# A nanobody against a DUF4124 domain-containing protein

The site on the DUF4124 domain-containing protein of Stutzerimonas zhaodongensis posed a problem of mixed chemistry. Its helices and strands carried many glutamines and charged residues, with aromatic rings and leucines among them. A binder had to cover the nonpolar surfaces while offering partners to any polar groups it shielded from water.

Target sequence: MRITPIVLVAFVVSPWATAEIYRWVDAQGNVHFDSRSRPGAEQVEVRPQVIERDEATRVREARTERFFDARRQEQQAAKQAAGEWRVKRERACSEWKQQLSQLSEGGRYFREDAKGERVYYSDEEIGATRRQLASRIGQNCS

Starting nanobody: QVQLVESGGGLVQPGRSLRLSCAASGYISGFLIMAWYRQAPGKQRELVASIISDFLKIYADSVKGRFTISRDNGKNTVYLQMNSLKPEDTAVYYCNVNNTGYWGQGTQVTVSS

A model of the two together, with the target as the first chain:
């Protein structure tokens, strides 16, 4: 499998390393094991000890991994969303300041009526708009 | 040069709603005044709604209580929420910024059974 793009540092399944081990008996009758062949030595079959992760263990580990992956994705999405909101706020503040600058120049502002003629906004309307905009900037822009 | 792109129009039944959008781009310093106008066949273009900044909103009497103008300053976009549409609202809708002479192609709104 699997393996092992996912490294479980606390738990590692090592594949069997097949090493040839030879068994021989010396002149005193003592049994020896050695990695080298010699006359009278017989090869011992070494079966690696496989640490088998049963199905229940694999399911629990997979469930845990999906939980932490989801948490990381949520954290990344939250960071990205926060960055997008900051950019939107910075743009809005730039536009509000430009609007306030225009209103502070003392110009007259208008809209058109159904005949195409200009209908001007009153000084009171513009003055109130200037004050509201300045307050918005003071509350939302550094 | 200012470029205005209206969208959101369509064919709808009376009583339904549409939301129009207008994206403004190009060389213009600040979008102080944004407005929606409409022109029905054989009629002169008329103001529907205007907004200065986010605060001062003016509506034509024929749409008060049904239409809402708003804007997103971070996107240089103005919106027109049109509720309770009537056949009399059938027109091409145009947006305009800072009372410039620039007009887009508009977006058609048709209210019919």

All structures and binding effects described here were computed, and none was measured. Residues are numbered sequentially along each chain, without an antibody numbering scheme.

## CDR2 and the helix around target Thr129

The first mutant changed binder Phe55 to Asn. The phenyl ring had rested against target Thr129, Gln132, Leu133 and Arg136. This mutant was predicted to bind far worse than the starting design. It could not be placed reliably on the target, perhaps because a small polar amide could not replace the ring's broad packing surface.

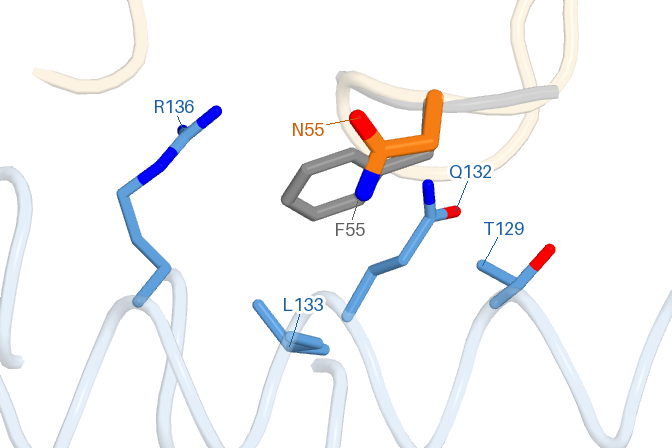
Phe55 to Asn, overlaid on the earlier pose, with the old side chain gray, the new one orange, and target Thr129, Gln132, Leu133 and Arg136 blue. Here and below, any dashes link polar atoms that lie close in one sampled model; only those that persist from model to model count as bonds in the text.

The next mutant combined Phe55 to Trp, Lys57 to Pro and Ile58 to Asn. Phe55 had lain along the helix, Lys57 had lacked a steady partner, and Ile58 had leaned on target Arg111. Together the changes were predicted to improve binding, and all three were kept. Trp55 packed against target Ala128, Thr129 and Gln132 and hydrogen-bonded to Thr129, while Asn58 added a hydrogen bond to its contact with Arg111. An indole offers both a large face and a donor, which may have suited this partly polar helix, but no single change could be credited.

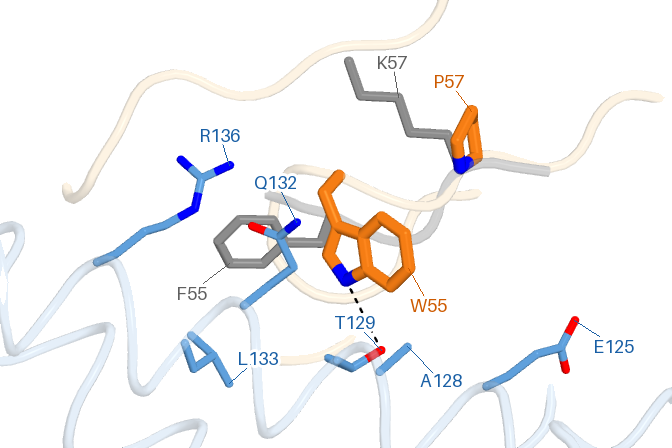
Phe55 to Trp and Lys57 to Pro, with target Ala128, Thr129, Gln132 and their neighbours.

On that background, Ile52, which touched target Tyr121 and Thr129, was changed to Leu. The mutant was predicted to bind better and became the best design so far. Leu52 kept the same partners, and the backbone of binder Phe31 gained a hydrogen bond to target Glu95. Moving the side chain's branch point probably let the surfaces fit more comfortably.

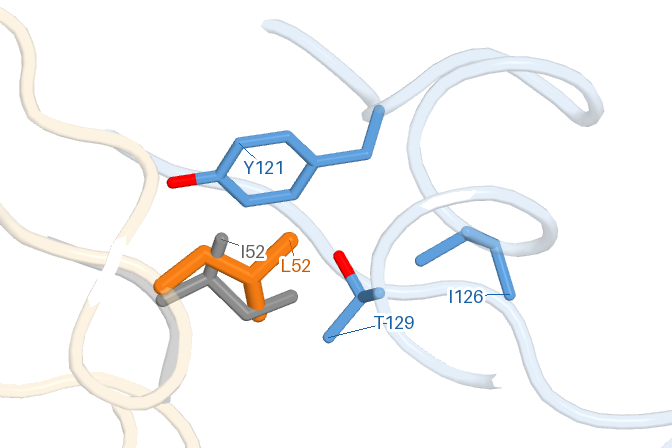
Ile52 to Leu beside target Tyr121, Ile126 and Thr129.

Binder Ser53, a hydrogen-bond partner of target Gln99, was then changed to Ala. Predicted binding stayed about the same, and serine was retained. Ala53 lost the hydrogen bond but touched target Leu133, so one small interaction may have paid for the other.

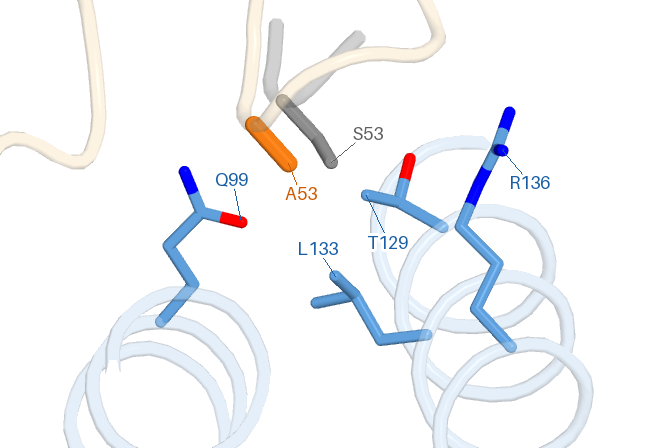
Ser53 to Ala among target Gln99, Thr129, Leu133 and Arg136.

Another mutant joined Ser29 to Asp, Asp54 to Phe and Leu56 to Pro. Ser29 had grazed target Gln98 and Gln102, Asp54 had made a hydrogen bond to target Trp96 and a salt bridge with Arg136, and Leu56 had covered target Tyr121 and Glu125. The combination was predicted to impair binding severely. No dependable pose emerged. Losing the aspartate's polar pairings or constraining the loop with proline could each have contributed.

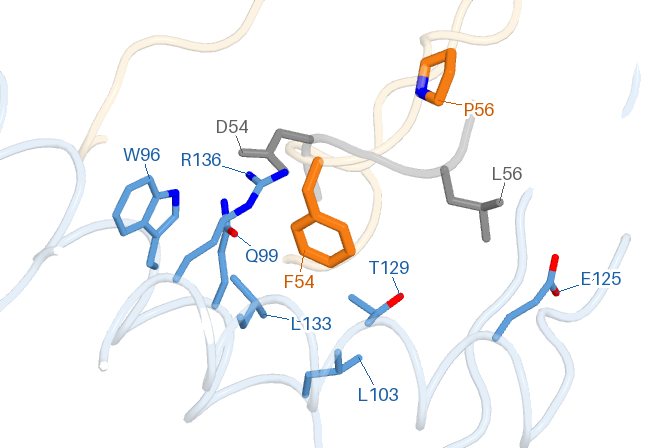
Asp54 to Phe and Leu56 to Pro, with target residues including Trp96, Glu125 and Arg136.

## The flanks at binder positions 27 and 58

In CDR1, Tyr27, which had no lasting contact with the target, was changed to Met. The mutant was predicted to bind about as well as the best design so far and was not adopted. Methionine found no partner either, which probably explained the indifference.

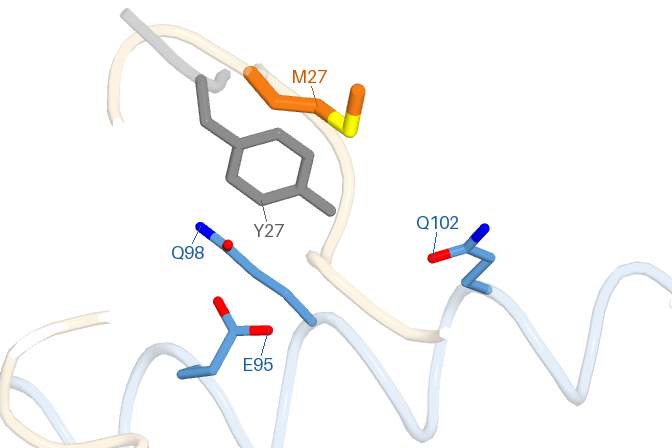
Tyr27 to Met, shown with target Glu95, Gln98 and Gln102.

Next came Asn58 to Leu. In the best design so far, this asparagine lay against target Arg111, although its earlier hydrogen bond was no longer seen. The mutant was predicted to bind far worse. Leu58 still touched Arg111, but the nanobody shifted, losing the hydrogen bond from its Tyr37 to target Glu112 and the salt bridge from its Asp72 to target Lys88. The local contacts did not explain the shift, especially as the similarly nonpolar isoleucine had occupied this position at the start.

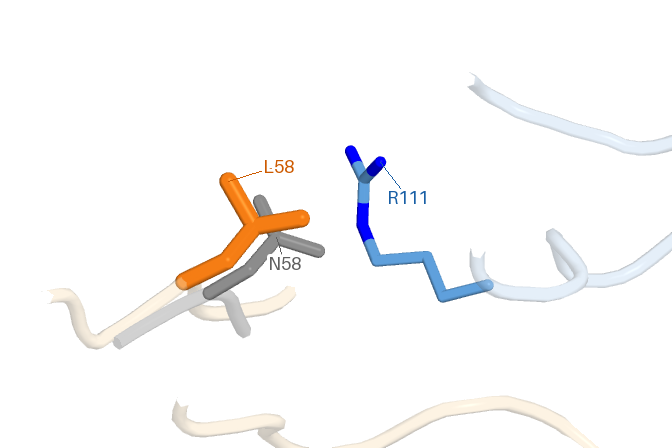
Asn58 to Leu next to target Arg111.

## CDR1 and CDR2 around target Gln99 and Tyr121

Tyr27 to Phe, Phe31 to Leu and Leu52 to Tyr were tried together. Tyr27 had been unengaged, the Phe31 backbone had hydrogen-bonded to target Glu95 and Gln99, and Leu52 had sat against target Tyr121 and Thr129. These changes were predicted to impair binding greatly, and the complex had no convincing arrangement. A tyrosine too bulky for the space at position 52 was a plausible cause, though it was not tested alone.

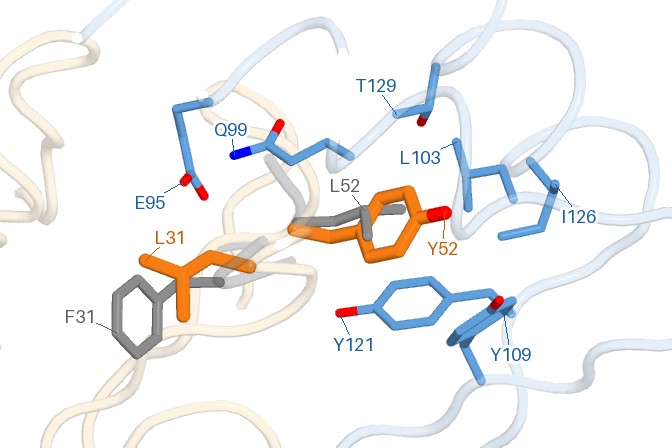
Leu52 to Tyr and Phe31 to Leu, overlaid on the earlier pose, with target residues including Glu95, Gln99, Tyr121 and Thr129.

The following mutant carried Ser29 to Asn, Leu32 to Phe and Ser53 to Ala. Ser29 had brushed target Gln98 and Gln102, Leu32 had nestled against target Gln99, Leu103 and Tyr109, and Ser53 had hydrogen-bonded to Gln99. It was predicted to bind far worse. Asn29 remained marginal, Phe32 also reached Gln102, and Ala53 met target Leu133, but the backbone hydrogen bonds from binder Gly30 to target Gln98 and from binder Phe31 to target Glu95 disappeared. Since Ala53 alone had been neutral, the larger ring at position 32 may have displaced CDR1, although Asn29 or the combination could not be excluded.

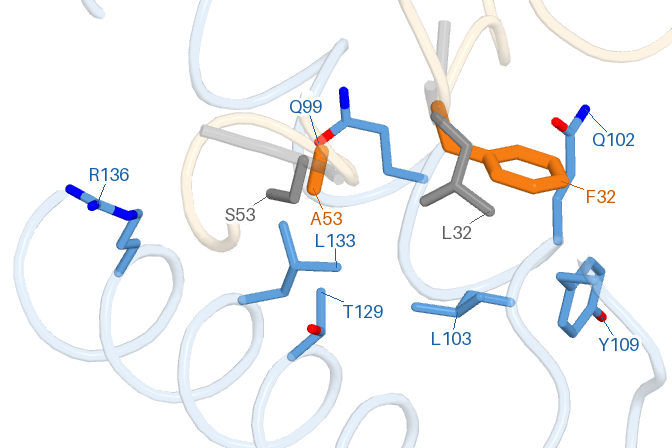
Leu32 to Phe and Ser53 to Ala, with target residues including Gln99, Gln102, Leu103, Tyr109 and Leu133.

Binder Tyr27, still without a regular partner, was changed to His. Predicted binding was essentially unchanged, and tyrosine stayed. The smaller, more polar ring likewise made no steady contact.

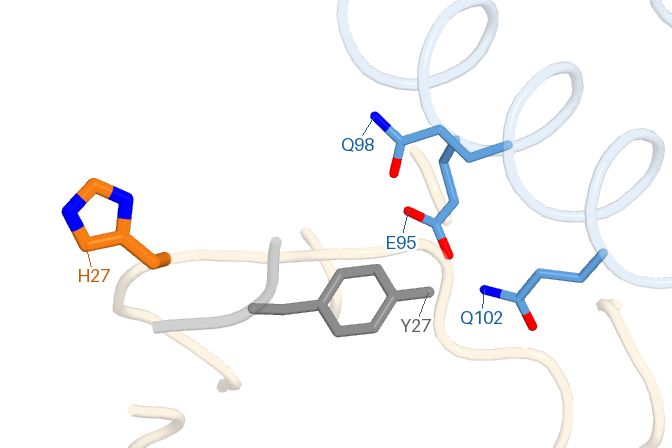
Tyr27 to His, shown with target Glu95, Gln98 and Gln102.

Leu56 to Tyr replaced a side chain that had touched target Tyr121 and Glu125. The mutant was predicted to bind about equally well and was set aside. Tyr56 kept only Glu125, while binder Trp55 traded target Ala128 for Leu133 and Arg136. The packing appeared to have been redistributed without net gain.

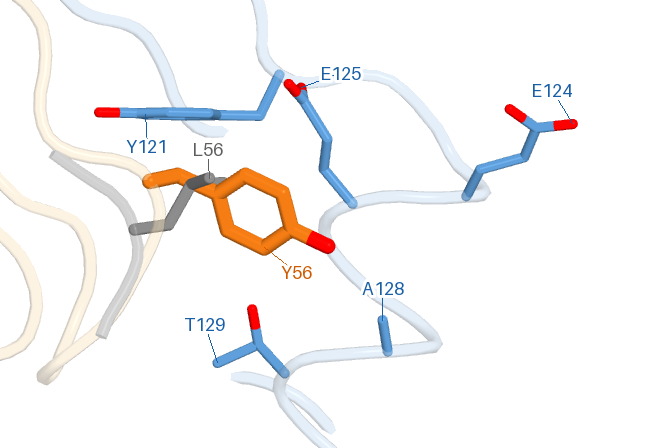
Leu56 to Tyr, with target Tyr121, Glu124, Glu125, Ala128 and Thr129.

Phe31 to Tyr added a hydroxyl to a residue whose backbone engaged target Glu95 and Gln99. This made little difference to predicted binding, and it was not carried forward. Both hydrogen bonds survived, as was reasonable for contacts that did not use the ring.

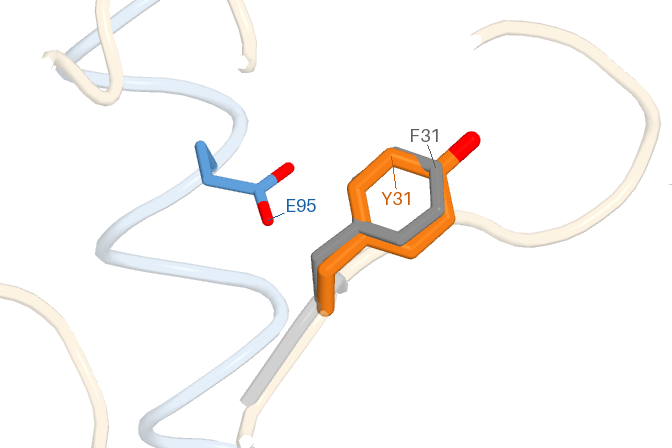
Phe31 to Tyr near target Glu95.

Gly30 to His, Phe31 to Asp and Ser53 to Gly came as a set. The Gly30 backbone had hydrogen-bonded to target Gln98 and Gln102, the Phe31 backbone to Glu95 and Gln99, and Ser53 to Gln99. The mutant was predicted to bind far worse, and its position on the target was uncertain. Replacing glycine may have disfavoured the loop's shape, or Asp31 may have been repelled by target Glu95, but the effects could not be separated.

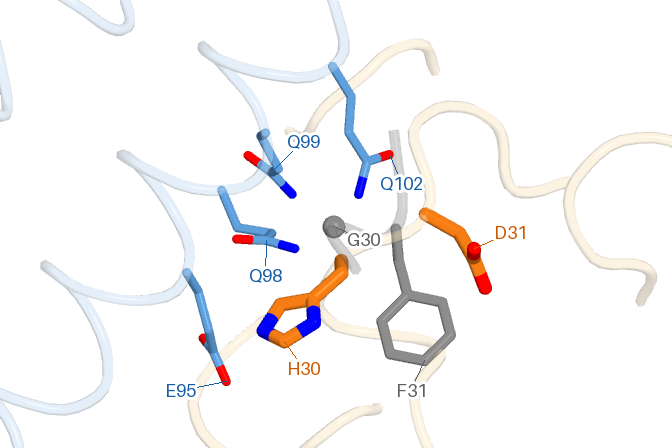
Gly30 to His and Phe31 to Asp, with target Glu95, Gln98, Gln99 and Gln102.

## Target Trp96 and Arg136, and the edge of CDR1

Binder Asp54, paired with target Trp96 and Arg136, was changed to Met. This was predicted to impair binding. Met54 only skimmed those residues, and binder Trp55 exchanged target Ala128 for Leu133 and Arg136. A carboxylate can accept a hydrogen bond from an indole and balance an arginine's charge, and the new packing apparently did not make up for losing both.

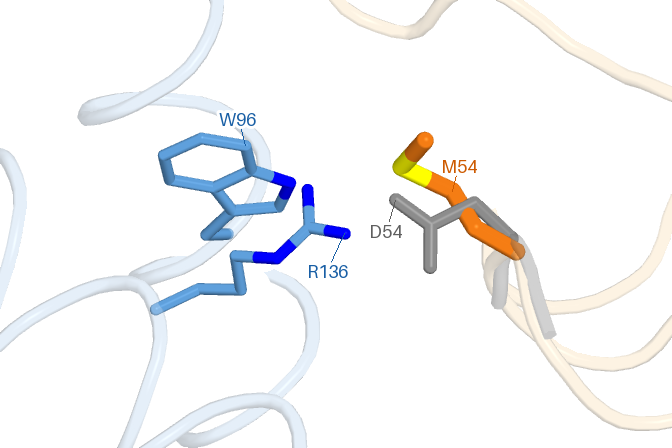
Asp54 to Met beside target Trp96 and Arg136.

Tyr27 to Leu put an aliphatic side chain in place of a ring with no stable contact. The mutant was predicted to bind much as before and was not kept. Leu27 also remained unengaged, suggesting that this position contributed little.

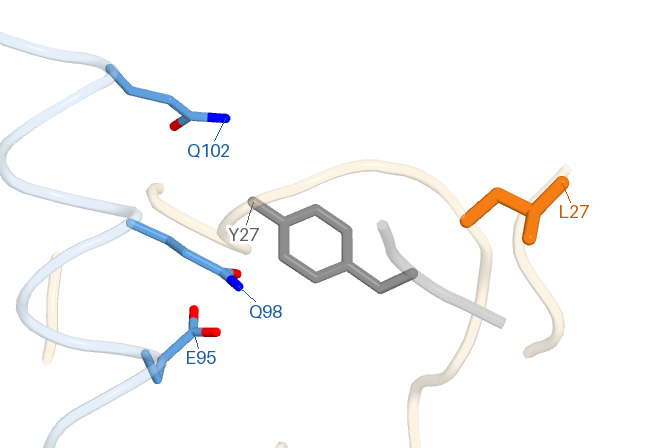
Tyr27 to Leu, shown with target Glu95, Gln98 and Gln102.

## The whole interface

The best design overall carried Ile52 to Leu, Phe55 to Trp, Lys57 to Pro and Ile58 to Asn. It was predicted to bind far better than the start, with moderate confidence in the modelled interface.

Final nanobody: QVQLVESGGGLVQPGRSLRLSCAASGYISGFLIMAWYRQAPGKQRELVASILSDWLPNYADSVKGRFTISRDNGKNTVYLQMNSLKPEDTAVYYCNVNNTGYWGQGTQVTVSS

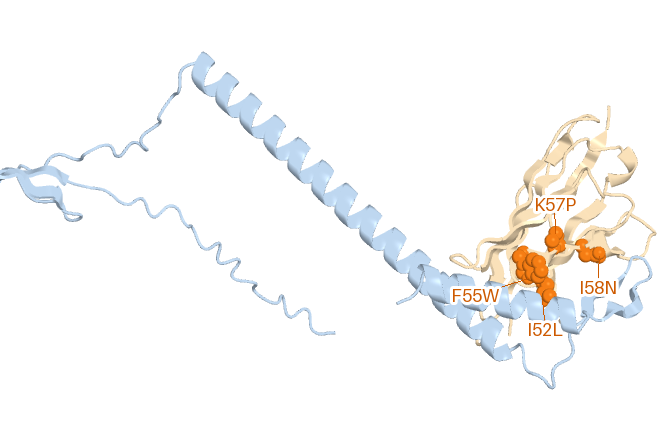
The final complex, with the target pale blue, the binder pale orange and the side chains that differ from the start as orange spheres.

In CDR2, the predictions favored leucine at position 52 against target Tyr121 and Thr129, aspartate at 54 for target Trp96 and Arg136, and a large aromatic at 55 along the helix. Asparagine was preferred to leucine at 58, beside target Arg111. In CDR1, they favored a loop that presented the backbone of positions 30 and 31 to target Glu95, Gln98, Gln99 and Gln102, with Leu32 against target Leu103 and Tyr109. Binder Tyr37, Arg71, Asp72, Asn73 and Asn99 supplied further polar contacts, but were never varied.

Binder positions 27, 31, 53 and 56 tolerated the single changes tried, without predicted gain. The predictions argued against a small polar residue at 55, a nonpolar one at 54 and leucine at 58. Less certainly, because the evidence came from combined changes, they also discouraged extra bulk at positions 30, 32 and 52.